Biochemist: The target is the bacterial isomerase YddE: MKICLELPVEIIDAGLHTLIVPLNSIQKLLSVYPNESGLKDFCLENTIDIILIFSMNAVDKNNIAHTRVFAPKYGYLEDPATGSGDSAFGYYMLKHGLWDGSLCSIEQGGDNRVFNIIKLQFQDNVLLFGGKATIRIDGVYYY

The starting nanobody, numbered sequentially along its chain, is: QVQLQESGGGLVQAGGSLRLSCAASGNSPDLNYMGWYRQAPGKEREFVAAINNHGIARYADSVKGRFTISRDNAKNTVYLQMNSLKPEDTAVYYCASGLGAYWGQGTQVTVSS

The predicted pose of the binder on its target:
């Protein structure tokens, strides 16, 4: 039995319309392989710019969550990094009490075993984000 | 795979306290976010509390201030301290990992008035 009783699928606009979808398993998240043309049609039909799927379980225990971002309208099946998607997810986490706004790290990427590390912080009513290339190489590749 | 085993349920009078434990066997990244849900007879299962491995806890409004979730990451065990219990807290309490990837079998909590 699978139930996600506490967390909704919803659209958050932090620059682009981002559909945020919770998944209950990191393994399920890592193995998603969407049909690109079907996903593009869905986004166009529903006025969605970005689809972000996530799990509150990360491969590295030091990271707060794992995300994957799809932007088929813009010629990418999977976007390796996007400010609007990460910002929308940050606001989603604040809205639902999943994060207190302190500096945190998010893993981003699929099952190719090399993840981007995205830093988020909410400060002075502004959501800040950034990446750390050294952490991507050390923490993801050899772990 | 991961298996979850709840313990600590029982019968208690209103105003009393109970402490539930959820021991996880196995090793999985899905143990990073763990929580408690409950189901009263004739009602849908509802969220009670959750905690991630960084200590950020969430609570349903109905239990906030009375219940405290905590965890021991070394033992893969999550606890729910339930204080000031009310008859309305009577339910089967389930431990879950992830957002419901794995569920325990449940432990009965009965609060008599």

Structural biologist: All the structures and binding effects discussed here are computed predictions, not measurements.

Biochemist: The first round changes the binder from D to R at position 30. What happens?

Structural biologist: D30, in CDR1, hydrogen-bonds to target S25, N57 and the backbone of I26. The predicted effect is strongly negative, so the starting design remains the current lead. No reliable binding mode emerges; perhaps this site cannot accommodate a long, positively charged side chain.

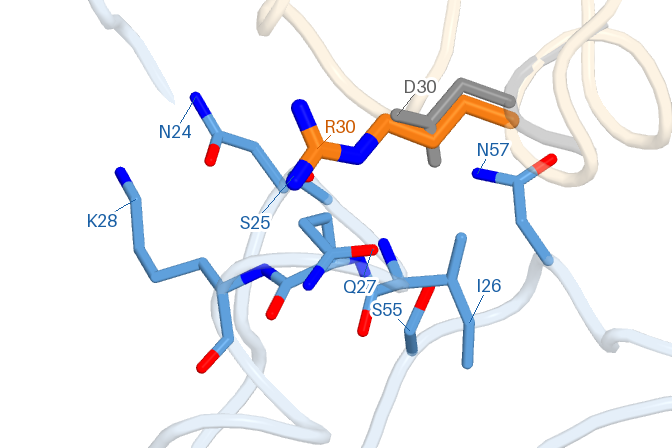
D to R at position 30, overlaid on the earlier pose, with the old side chain gray, the new one orange and target residues, including S25, I26 and N57, blue. These views use one predicted model apiece and draw its polar contacts as dashes; the description keeps to bonds found in a majority of the models.

Biochemist: What about H to R at position 54 with A to D at position 101?

Structural biologist: H54, in CDR2, rests against target N62 and hydrogen-bonds to its backbone, while A101, in CDR3, grazes target N24 and S25. Predicted affinity rises, and both substitutions are kept. R54 hydrogen-bonds to target S102 and the L103 backbone, and D101 sits closely against N24 and S25, although CDR1 loses contacts with target I26. Longer reach may help at both sites, but neither substitution can be credited alone.

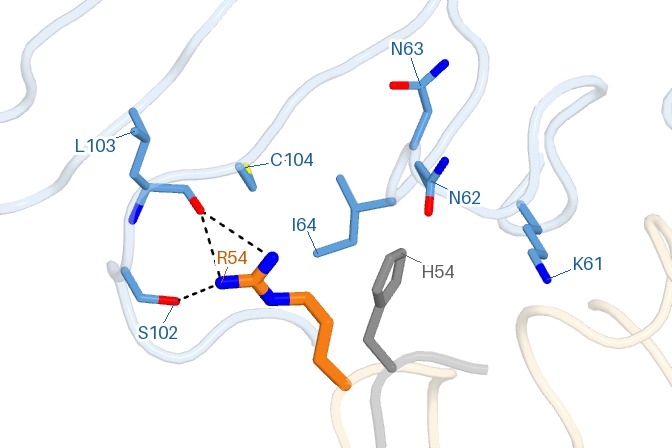
H to R at position 54, with target N62, S102 and L103.

Biochemist: And Y to D at position 33 with R to Y at position 58?

Structural biologist: Y33, in CDR1, hydrogen-bonds to target E6 and lies against M56 and L98. R58, in CDR2, forms a salt bridge with that same E6, bonds to the target's H96 backbone and touches G97 and L98. The calculation strongly disfavors the pair and cannot place the binder with confidence. Removing a positive charge and adding a negative one beside E6 is a plausible cause.

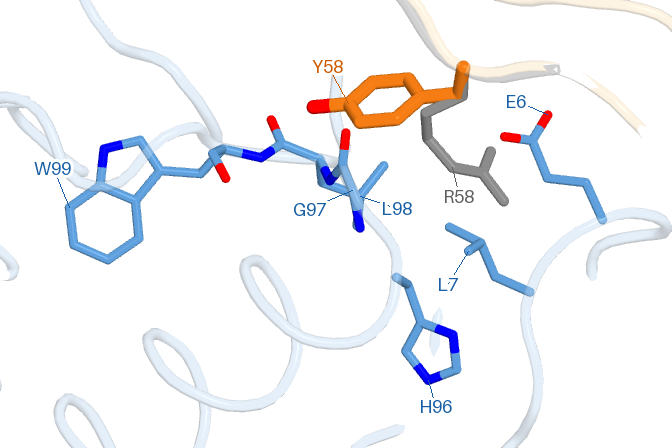
R to Y at position 58, overlaid on the earlier pose near target E6, H96 and L98.

Biochemist: What does L to T at position 99 do?

Structural biologist: L99, in CDR3, nestles among target C4, E6, L7, N24 and M56. Predicted affinity falls sharply, and no convincing complex emerges. Threonine is probably too short and polar for this partly hydrophobic patch.

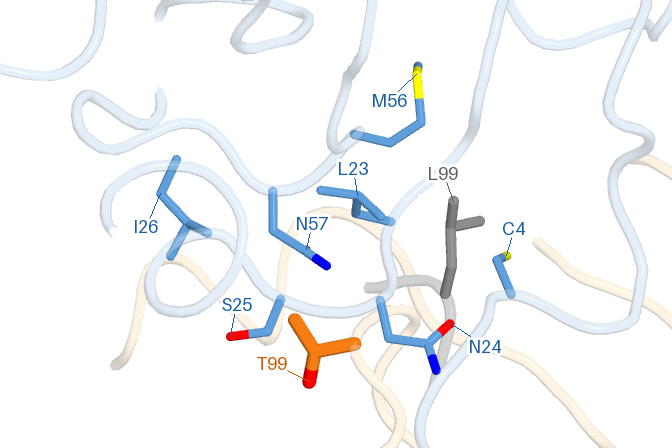
L to T at position 99, with target C4, N24 and M56.

Biochemist: How about N to Q at position 53 and R to Q at position 58?

Structural biologist: N53, in CDR2, hydrogen-bonds to the backbone of target K61, and R58 pairs with target E6. The predicted effect is very negative, leaving the binder's placement uncertain. Glutamine cannot preserve the salt bridge, though the extra length at position 53 could also matter.

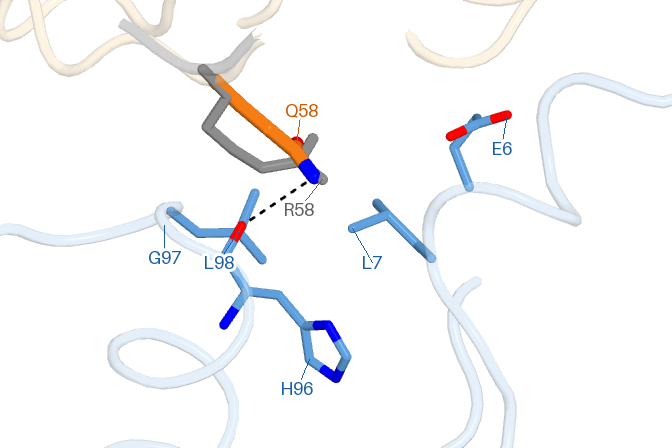
R to Q at position 58, with target E6, H96 and L98.

Biochemist: What comes of D to M at position 30?

Structural biologist: In the current lead, D30 holds target N57 only through its own backbone. The modelled interface improves, and methionine is carried forward. M30 keeps that bond and packs against target I26, while binder S97 gains a hydrogen bond to N57. A flexible, nonpolar side chain seems to suit the neighboring isoleucine better than charged aspartate or arginine.

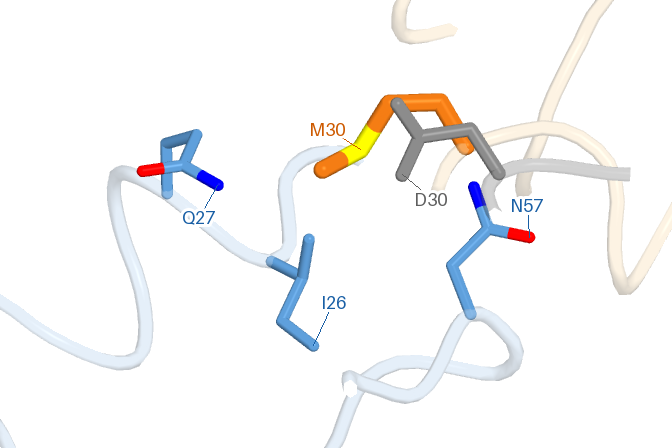
D to M at position 30, with target I26, Q27 and N57.

Biochemist: And G to A at position 100?

Structural biologist: The backbone of G100, in CDR3, hydrogen-bonds to target N24. Predicted affinity falls, so glycine stays. Alanine only brushes N24, and the bond from binder S97 to target N57 disappears. The added methyl group may restrict a loop shape that glycine permits.

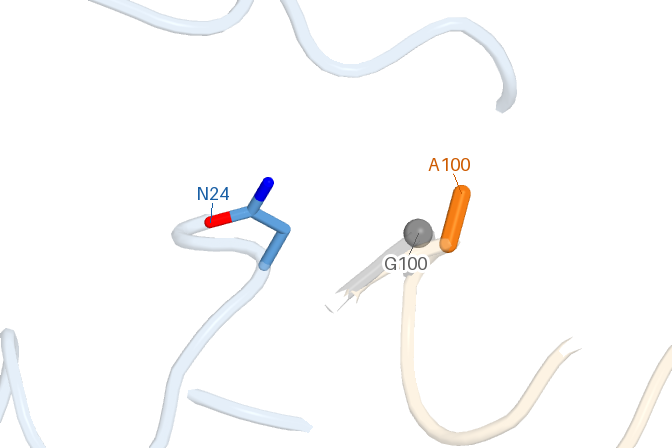
G to A at position 100, beside target N24.

Biochemist: How does the round with D to N at position 101 go?

Structural biologist: D101 lies against target N24 and S25 and hydrogen-bonds to S25. The substitution is heavily disfavored by the calculation, with no dependable pose. Asparagine is similar in size, so the lost charge or altered hydrogen bonding may be responsible. Still, the starting design docks with alanine here, so charge is not required in every context.

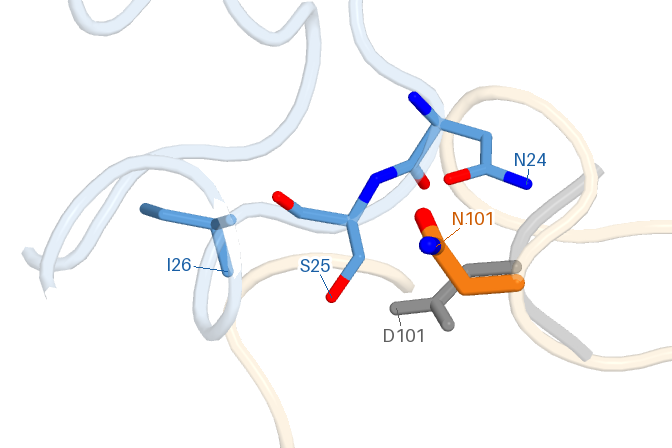
D to N at position 101, overlaid on the earlier pose near target N24, S25 and I26.

Biochemist: What about Y to D at position 33 by itself?

Structural biologist: Y33 bonds to target E6, covers M56 and L98, and reaches N57 through its backbone. Predicted affinity drops steeply even with binder R58 intact, and the complex is poorly defined. Aspartate likely both forfeits the ring's packing and repels E6.

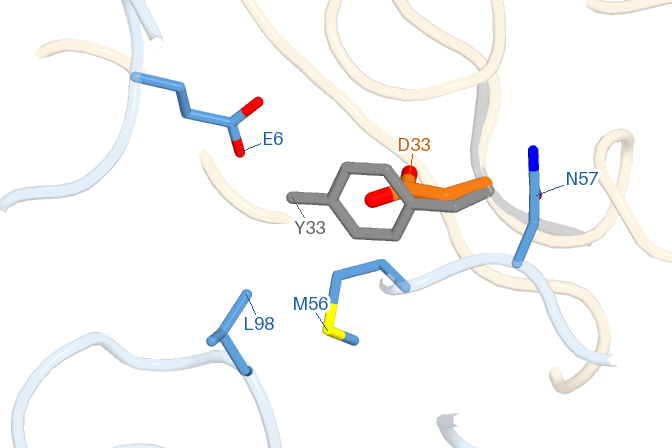
Y to D at position 33, overlaid on the earlier pose near target E6, M56 and L98.

Biochemist: Next come S to R at position 97 and G to P at position 98. What is the result?

Structural biologist: Both sit in CDR3, where S97 hydrogen-bonds to target N57 and G98 lightly touches it. The predicted effect is strongly negative, without a trustworthy arrangement to inspect. Arginine may crowd the site, or proline may distort the loop.

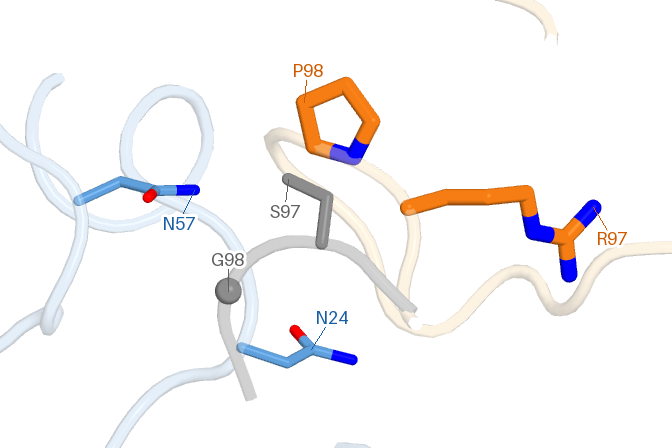
S to R at position 97 and G to P at position 98, overlaid on the earlier pose near target N24 and N57.

Biochemist: And P to D at position 29 with D to Q at position 101?

Structural biologist: P29, in CDR1, skims target A58, while D101 engages target N24 and S25. The modelled interface deteriorates markedly. D29 makes only glancing contact with target A58, V59 and K61. Q101 rests on target S25, bonds backbone to backbone with N24, and hydrogen-bonds to Q27 and N57. These contacts do not explain the decline.

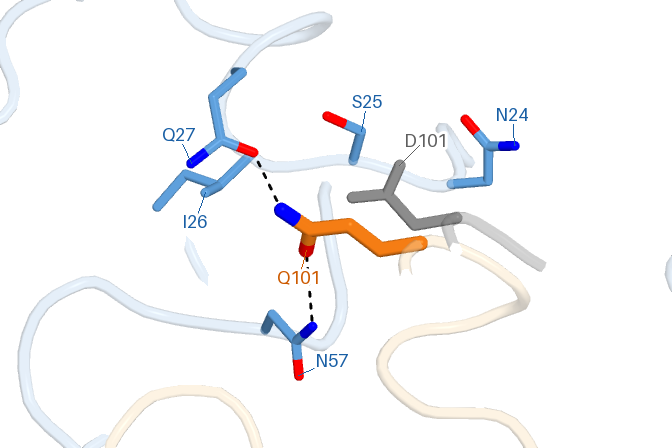
D to Q at position 101, with target N24, S25, Q27 and N57.

Biochemist: What happens with S to M at position 97 and G to A at position 98?

Structural biologist: Again, the serine bonds to target N57 and the glycine just reaches it. Predicted affinity falls a long way, and no clear binding mode appears. Both pairs tried here add bulk, suggesting limited room, although both also remove the serine hydroxyl.

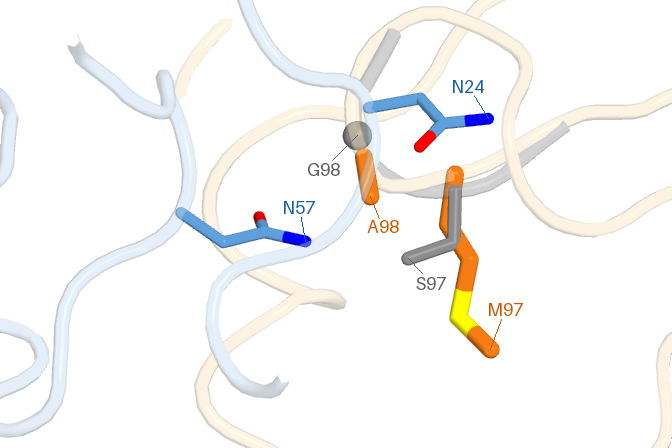
S to M at position 97 and G to A at position 98, overlaid on the earlier pose near target N24 and N57.

Biochemist: How does L to T at position 31 fare?

Structural biologist: L31, in CDR1, has only marginal contact with target N57. The calculation favors the substitution, and it joins the current lead. T31 is just as peripheral. Elsewhere, binder D101 gains a hydrogen bond to the backbone of target I26, while binder Y33 loses its backbone bond to N57. The benefit may be indirect, since threonine's own contacts do not account for it.

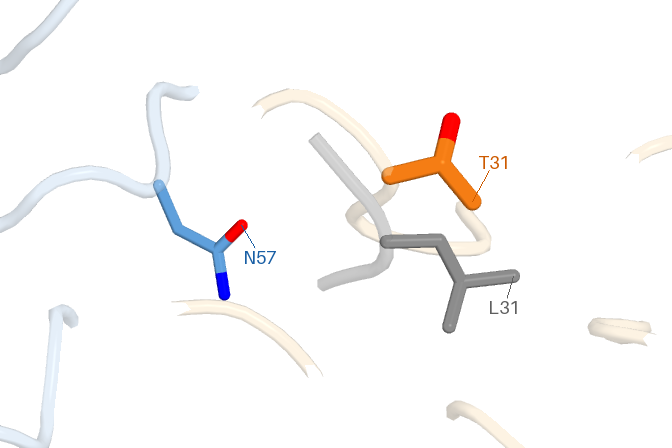
L to T at position 31, beside target N57.

Biochemist: What about M to I at position 30 with D to M at position 101?

Structural biologist: M30 leans on target I26 and N57. D101 contacts target S25 and hydrogen-bonds to the backbones of N24 and I26. The predicted effect is severely negative, with no credible docking. Losing aspartate's polar side chain could explain it, but branched isoleucine may also fit poorly.

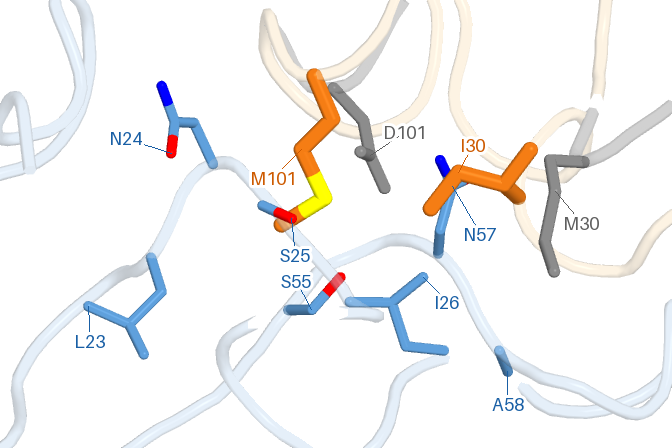
M to I at position 30 and D to M at position 101, overlaid on the earlier pose near target N24, S25, I26 and N57.

Biochemist: And Y to N at position 33 with L to F at position 99?

Structural biologist: Y33 bonds to target E6 and lies over M56 and L98, while L99 fills the patch around target C4, L7 and M56. This round is strongly disfavored by the calculation, and the binder's position is unresolved. Asparagine may be too small to replace the ring, and phenylalanine too bulky, but their effects cannot be separated.

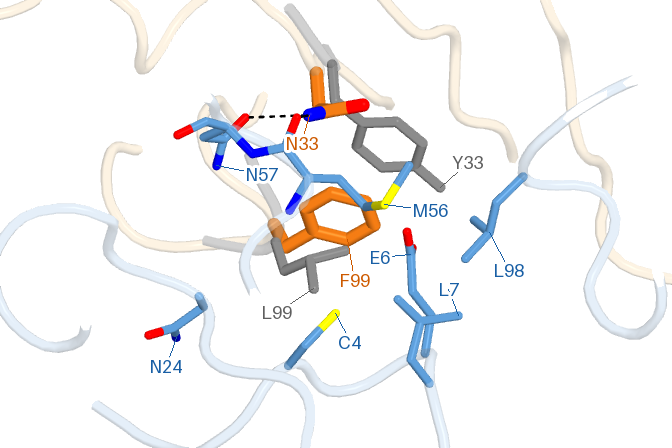
Y to N at position 33 and L to F at position 99, with target C4, E6, L7, M56 and L98.

Biochemist: Which design comes out best overall?

Structural biologist: The one combining D to M at position 30, L to T at position 31, H to R at position 54 and A to D at position 101. The calculation favors it greatly over the start and models its interface confidently.

Its sequence is: QVQLQESGGGLVQAGGSLRLSCAASGNSPMTNYMGWYRQAPGKEREFVAAINNRGIARYADSVKGRFTISRDNAKNTVYLQMNSLKPEDTAVYYCASGLGDYWGQGTQVTVSS

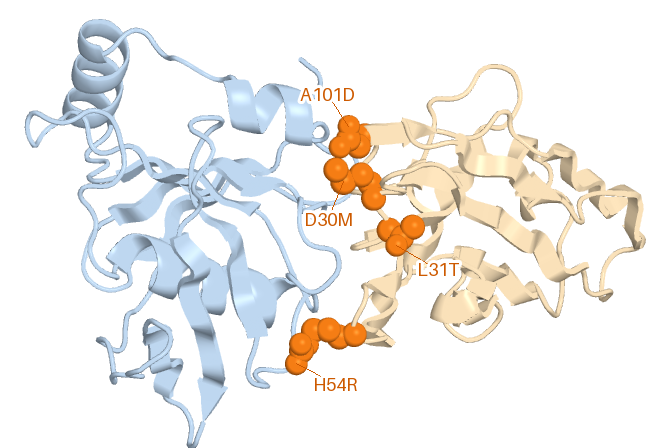
The whole final complex, with the target pale blue, the binder pale orange and the side chains that differ from the start as orange spheres.

Biochemist: So what does this target want from a binder?

Structural biologist: The predictions favor surrounding target E6 with hydrogen bonds from binder Y33 and framework Y37, plus a positive charge from R58. Beside them, binder L99 supplies a medium-sized hydrophobic side chain against target C4, L7 and M56.

Along target N24 to I26, they favor flexible, nonpolar methionine at binder position 30, glycine at 100 and aspartate at 101. Small residues at binder positions 97 and 98 and threonine at 31 are preferred near target N57. Binder N32 and N53 offer amides to the target backbone around K61, and the long R54 reaches target S102 and L103, though none of those three is tested alone.

The calculations argue against an acid at binder position 33, arginine at 30, threonine at 99, alanine at 100 and asparagine at 101. Less directly, the paired substitutions caution against giving up the charge at 58 or enlarging 97 and 98 together.